# A minibinder on the loops of a pentapeptide repeat protein

The starting design is a 71-residue helical minibinder that rests its second and third helices against the loops of a pentapeptide repeat-containing protein from an unclassified Thermococcus.

Target, possibly one domain of the full protein: MRCTYEYRHSLKECPREAIEGLPYCLFHLPDGGKDFSGGENLSGEDLEEAYLSEANLNNANLSEANLRHADLSDSNLDGGADLSWAILMGADLSGASARKTDFTRANLEEADLSGLR

Starting binder: NAALEALKETLREEAEEIDDVDDFRTVYNTRLIEGIREGDLSSKADTRELYEVYRQLREAVEAREERRRRQ

Co-folded model of the target and the binder:
Amino acid sequence: MRCTYEYRHSLKECPREAIEGLPYCLFHLPDGGKDFSGGENLSGEDLEEAYLSEANLNNANLSEANLRHADLSDSNLDGGADLSWAILMGADLSGASARKTDFTRANLEEADLSGLR
Amino acid sequence: NAALEALKETLREEAEEIDDVDDFRTVYNTRLIEGIREGDLSSKADTRELYEVYRQLREAVEAREERRRRQ
Repeated sequence: MRCTYEYRHSLKECPREAIEGLPYCLFHLPDGGKDFSGGENLSGEDLEEAYLSEANLNNANLSEANLRHADLSDSNLDGGADLSWAILMGADLSGASARKTDFTRANLEEADLSGLR
Repeated sequence: NAALEALKETLREEAEEIDDVDDFRTVYNTRLIEGIREGDLSSKADTRELYEVYRQLREAVEAREERRRRQ
């Protein structure tokens, strides 16, 4: 029922429901290419250690989201995606596309920005 | 690395002019992202060096911001 993801950098439990028949919620399933291109509102969400590799986050609202240690490698954050005030400490943004992305006041400490476009 | 040293000096200059620690973080984010895109920051060691300068400058900006609020 509840997501059973075991955090690597935190001593907490994920409060989300697991996907039916799977041990994890949408954000902790290790599937690449998740699609949030409908202008998804993820503002203020706890996405710590989320698996968002190759995700389509074009124009998504991630303002104030907790993305600490999240995997955003090769993701698409174009289209004015809003990461203002987001916590991206230790996040993997390698190879991501972030044209016109709003990083105002975001915390990028220890983030991997290799190959960011 | 001359490009890295120029970025560090830019941050030092900007830290003198900015009294809001959150605005200084935005400036750092801009310089970091631009530095990576332009090839001025080509390794994780380069970005770590820039971060260490930023961290020390942030402390100074934060202290100045705090003194202003007490007055």

Helix 2 runs from the target's Trp85 and Arg105, across Phe103, Leu108, Leu113 and Leu116, to the backbone of Ala98 and Arg117. Helix 3 meets the target's Glu109 and Asp112.

All structures and binding changes here come from computation, with nothing measured in the lab. Each variant is built on the best design so far, called the parent. Changes always refer to binder residues.

## Along helix 2

The first variant is N29D/R37A. The binder's Asn29 hydrogen-bonds to the backbone of the target's Phe103 and Ala106, and its Arg37 to that of Ala98 and Arg117. Together the changes make a far poorer predicted binder, and no reliable pose emerges. Aspartate and alanine both lack side-chain hydrogen-bond donors, a plausible cause, though either change could be responsible.

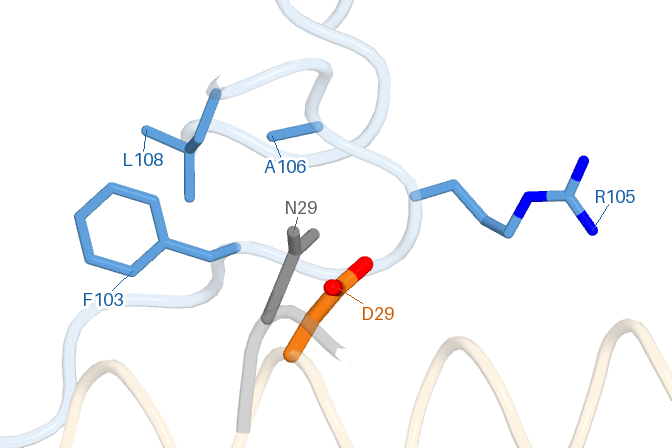
N29D near the target's Phe103, Arg105, Ala106 and Leu108, with the old side chain gray, the new one orange and target residues blue. In every panel, a dashed line is a polar contact in that particular model; the discussion ignores those that don't recur across predictions.

D22L replaces an aspartate lying against the target's Trp85 and Arg105. With it in place, predicted binding rises. Leucine touches the same residues and probably suits the indole ring and the arginine's hydrocarbon stem better. The binder's Asp20 also gains a salt bridge to Arg105, while its Arg25 reaches that residue's backbone and Asn107. This becomes the parent.

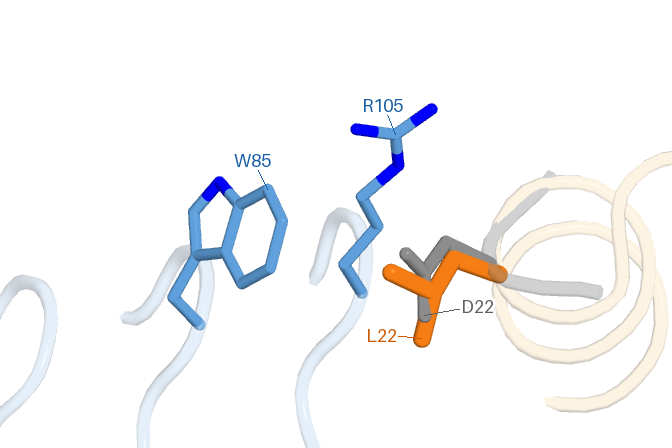
D22L beside the target's Trp85 and Arg105.

N29A/I36Y removes the amide that bonds to the target's backbone and enlarges an isoleucine resting on the target's Leu113. Modelled binding deteriorates sharply. Ala29 still touches Leu108 but loses the hydrogen bonds, Tyr36 spreads onto Ser114, and several other contacts shift. Lost anchoring, added bulk or both could be to blame.

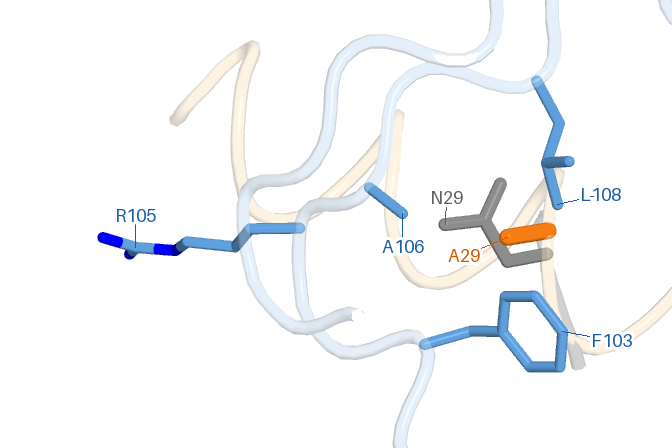
N29A with the target's Phe103, Arg105, Ala106 and Leu108.

D20Q/R37E alters the loop aspartate paired with the target's Arg105 and the arginine bonded to the backbone of Ala98 and Arg117. The variant shows much poorer predicted binding and has no dependable pose. Glutamine cannot form the salt bridge and glutamate cannot donate to backbone carbonyls, so both ends of the helix may loosen.

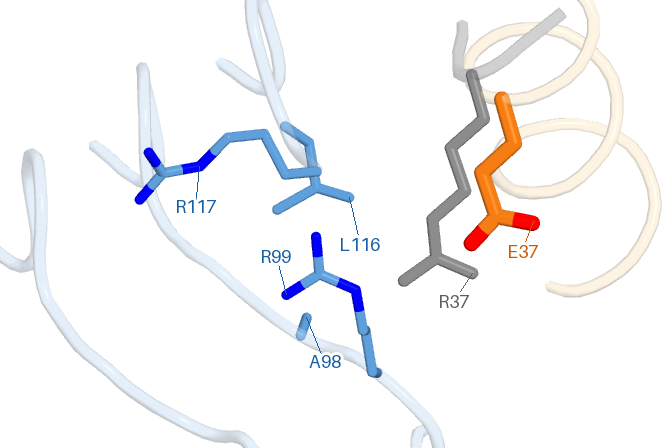
R37E near the target's Ala98, Arg99, Leu116 and Arg117.

## Around the target's Arg105

L22K puts a lysine where leucine lies against the target's Trp85 and Arg105. It makes the design a far weaker binder in the prediction. Lysine keeps the same neighbors, so the likely trouble is its positive charge beside Arg105.

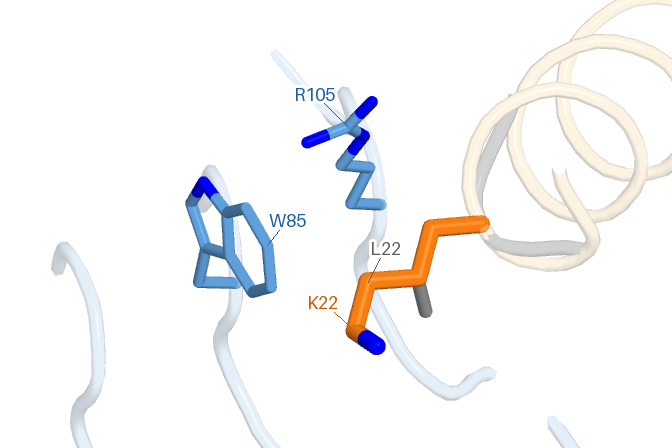
L22K beside the target's Trp85 and Arg105.

In R25E/I33V, the old arginine bonds to the backbone of the target's Arg105 and touches Asn107, while the old isoleucine sits on Phe103 and Leu116. With both replaced, computed binding falls steeply, and the binder finds no convincing placement. A charge reversal and a smaller hydrophobic side chain arrive together, so their effects cannot be separated.

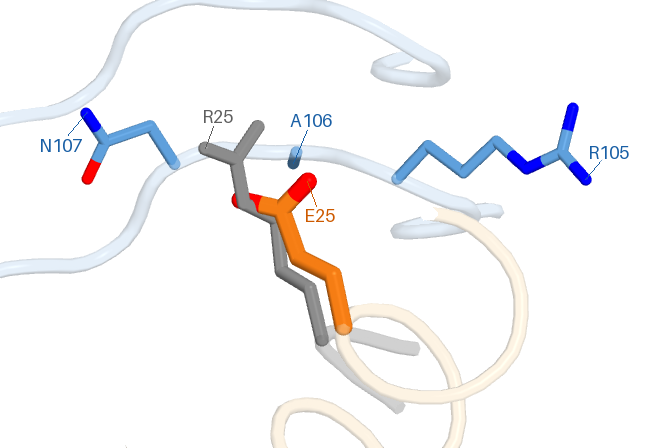
R25E with the target's Arg105, Ala106 and Asn107.

R25F changes that same arginine alone, trading its contacts with the target's Arg105 and Asn107 for an aromatic ring. Predicted binding deteriorates badly, again without a trustworthy pose. This position seems to need more than bulk: a rigid ring cannot supply arginine's hydrogen bond.

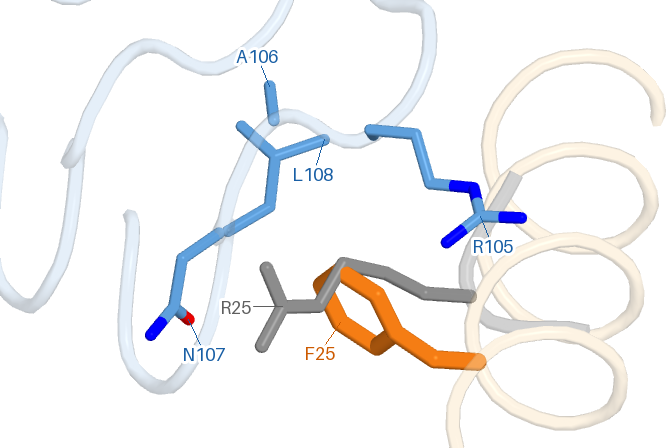
R25F near the target's Arg105, Ala106, Asn107 and Leu108.

## Toward the target's C-terminal end

Y51N shortens a helix 3 tyrosine that leans on and hydrogen-bonds to the target's Glu109. The variant shows essentially unchanged predicted binding, and the parent stays. Asparagine only grazes Glu109. Elsewhere, the binder's Arg55 pairs with the target's Glu110 and its Asp20 lets go of Arg105. The tyrosine's contact appears dispensable, or easily compensated.

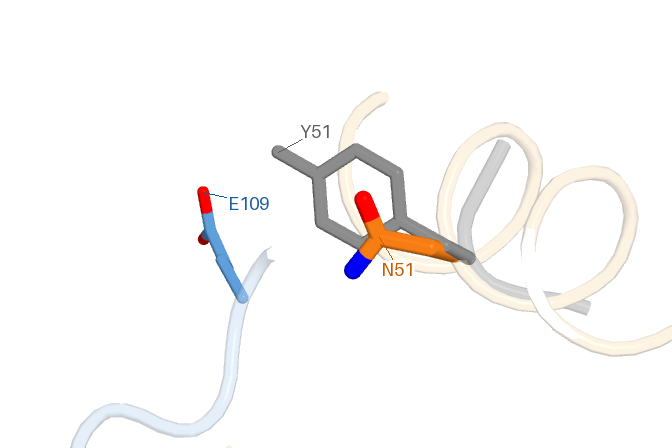
Y51N beside the target's Glu109.

R37K swaps the arginine bonded to the backbone of the target's Ala98 and Arg117 for another positive residue. The result is a better predicted binder. Lysine keeps the bond to Ala98 and lies along Leu116 as well as Arg117. Its slimmer chain may fit more closely while still offering a donor. The change is carried forward alongside D22L.

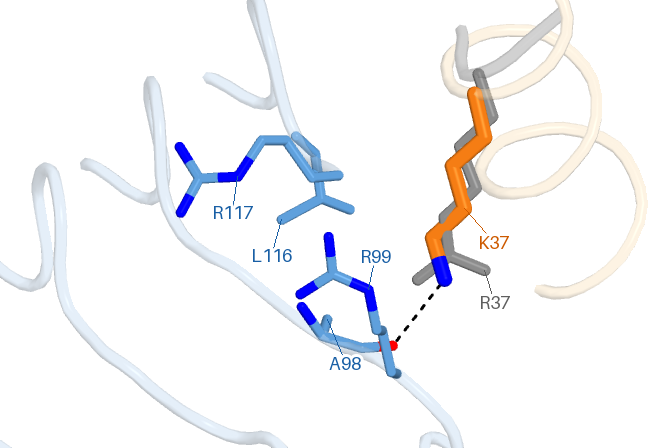
R37K among the target's Ala98, Arg99, Leu116 and Arg117.

I36S puts a small polar residue in place of the isoleucine on the target's Leu113. With it, modelled binding falls a long way. Serine still touches Leu113, and neighboring residues even add contacts, but it presumably covers much less of that hydrophobic surface.

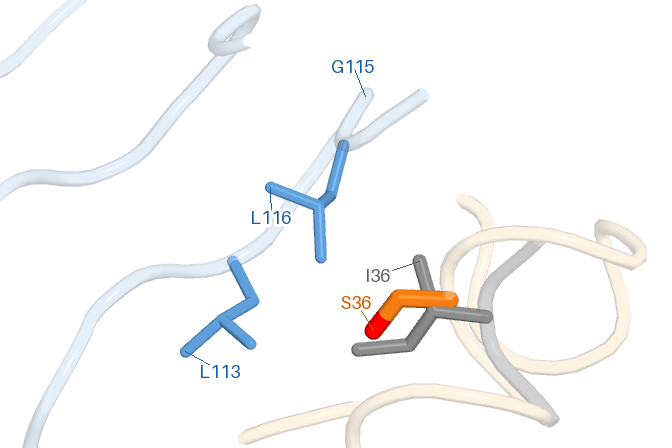
I36S with the target's Leu113, Gly115 and Leu116.

K44E reverses the charge of a lysine that forms a salt bridge with the target's Asp112. Predicted binding holds about level, and the change is not kept. Glutamate makes no lasting contact with the target, suggesting that the bridge is worth little, as is common for ion pairs exposed to water.

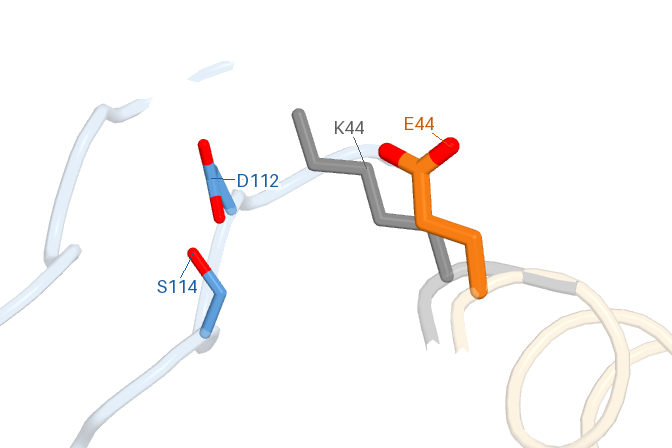
K44E near the target's Asp112 and Ser114.

## The middle of helix 2

R25A/I33M removes the arginine lying along the target's Arg105, Ala106 and Asn107, and replaces the isoleucine on Phe103 and Leu116. The variant shows far poorer computed binding, with no well-defined pose. Alanine gives up the backbone bond and methionine changes the shape of the hydrophobic contact; either could matter.

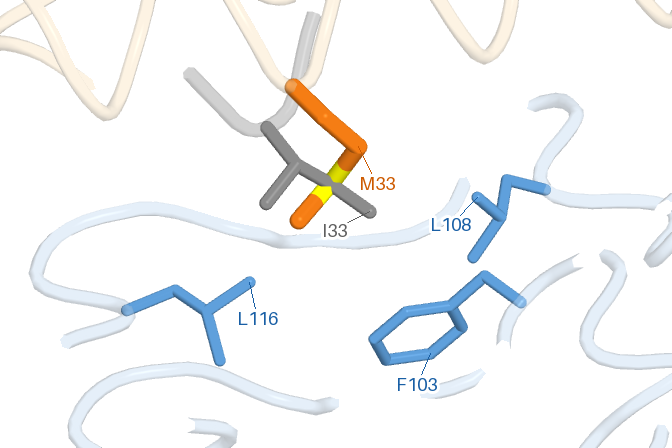
I33M with the target's Phe103, Leu108 and Leu116.

R25I tests a branched hydrophobic residue in place of that arginine and its bond to the target's backbone. It makes the design a poorer predicted binder. Isoleucine still rests on Arg105 but loses the hydrogen bond and the contacts with Ala106 and Asn107. Like the other replacements here, it lacks arginine's combination of reach and a donor group.

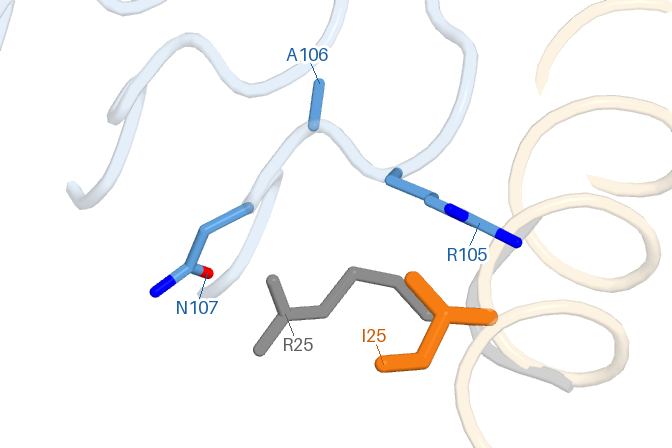
R25I beside the target's Arg105, Ala106 and Asn107.

## Helix 3 and its neighbors

T47Q/Y51G lengthens a threonine that has no regular target contact and removes the tyrosine on the target's Glu109. With the pair in place, predicted binding rises. Gln47 lies against Leu113 and hydrogen-bonds to its backbone and to Ser114. Gly51 loses contact, while the binder's Tyr54 settles on Glu109. The glutamine's reach is an appealing explanation, but neither change is tested alone. Both enter the parent.

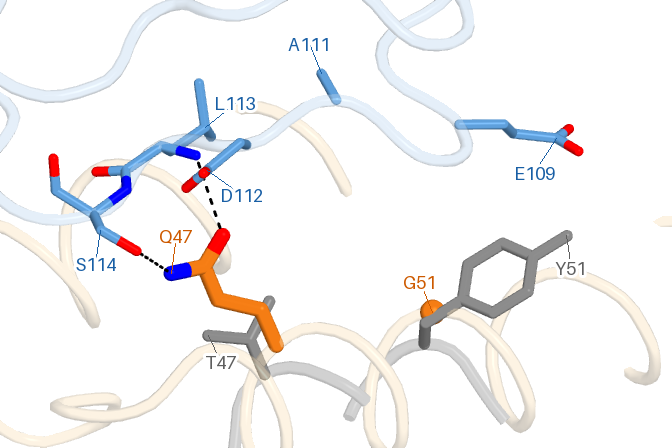
T47Q/Y51G with the target's Glu109, Ala111, Asp112, Leu113 and Ser114.

T26E/Y54R changes a threonine that touches the target's Thr104 and bonds to the backbone of Arg105, along with the tyrosine now on Glu109. Modelled binding deteriorates severely. Glu26 keeps a backbone bond but leaves Thr104, and Arg54 gains a salt bridge to Glu109. The binder's Ile33 also loses Leu116, and its Lys37 loses a backbone bond to Arg117, so a disturbed fit along helix 2 may outweigh the new ion pair.

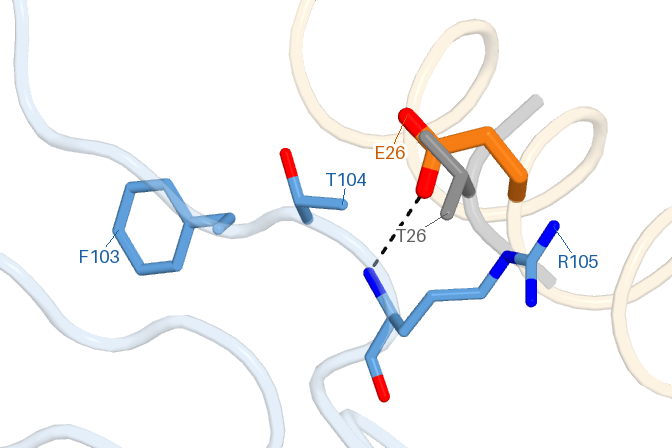
T26E near the target's Phe103, Thr104 and Arg105.

## The face of helix 2

K37E reverses the charge of the lysine, which in this parent bonds to the backbone of the target's Ala98 and Arg117 and rests on Leu116. The variant shows poorer predicted binding. Glutamate holds no stable contact, probably because backbone carbonyls call for a donor, which both lysine and arginine provide.

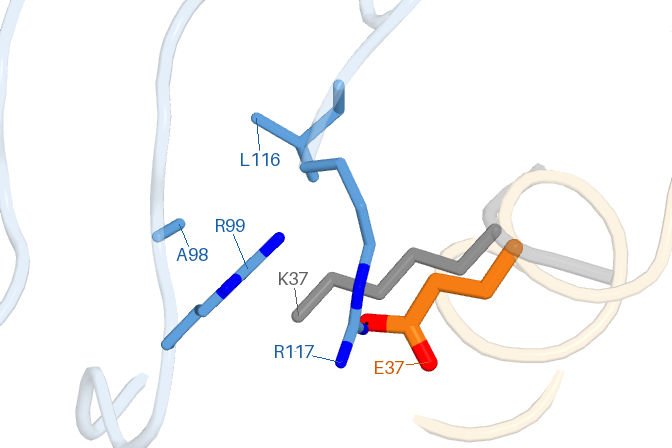
K37E near the target's Ala98, Arg99, Leu116 and Arg117.

L22Y offers the target's Trp85 and Arg105 an aromatic ring in place of leucine. The design is predicted to be a roughly equivalent binder, so leucine stays. Tyrosine touches the same residues. Given aspartate and lysine earlier, this spot seems to prefer an uncharged, largely hydrophobic side chain without being strict about shape.

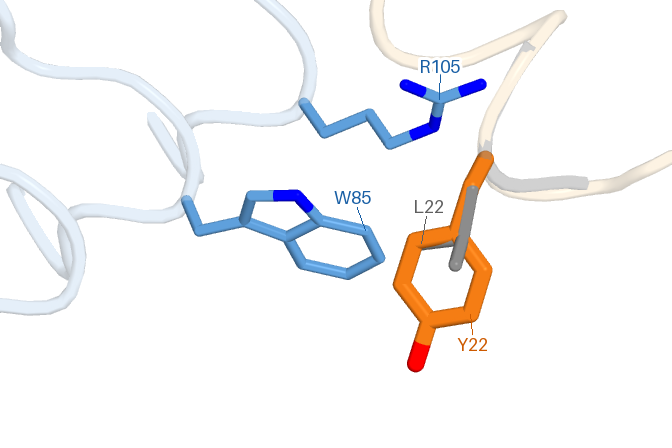
L22Y beside the target's Trp85 and Arg105.

I33R/R55H puts a charge in place of the isoleucine on the target's Phe103 and Leu116, and replaces an arginine that only brushes Glu109. With both changes, computed binding falls heavily. The binder moves to a different pose, with Arg33 on the target's Leu29 and Asp31, and His55 skimming its Ser53 and Glu54. Arginine probably fits the original hydrophobic patch badly, though its effect is not isolated.

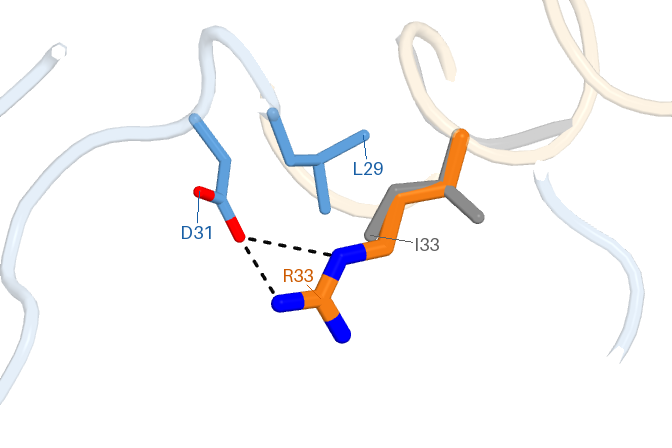
I33R with the target's Leu29 and Asp31, the old binder laid onto the new pose.

## What this target wants from a binder

The best design overall carries D22L/R37K/T47Q/Y51G. It is predicted to bind far better than the start, with a confidently modelled interface.

Final binder: NAALEALKETLREEAEEIDDVLDFRTVYNTRLIEGIKEGDLSSKADQRELGEVYRQLREAVEAREERRRRQ

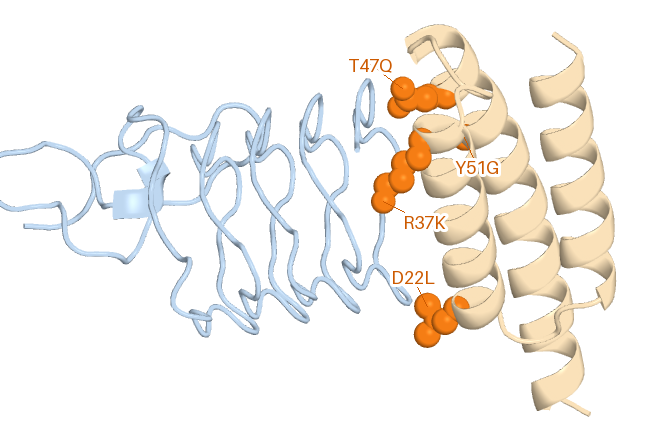
The final complex, with the target pale blue, the binder pale orange and side chains that differ from the start as orange spheres.

The predictions favor a helix that combines hydrophobic packing with hydrogen bonds to the target's loop backbone. On the binder, that means leucine or tyrosine at 22 against Trp85 and Arg105, arginine at 25 along the Arg105 loop, and isoleucine at 36 on Leu113. At 37, a positive donor suits the backbone of Ala98 and Arg117, with lysine preferred to arginine.

The binder's Thr26, Asn29 and Ile33 also look worth keeping, although each was changed only alongside another residue. On helix 3, Gln47 reaching the target's Leu113 and Ser114 is favored in combination with Gly51, while the Lys44 salt bridge and the Tyr51 contact appear optional.

The predictions argue against a positive charge at 22, a hydrophobic substitute at 25, a small polar residue at 36 and an acid at 37. They also give little reason to chase salt bridges to the target's acidic residues at the expense of the fit along helix 2.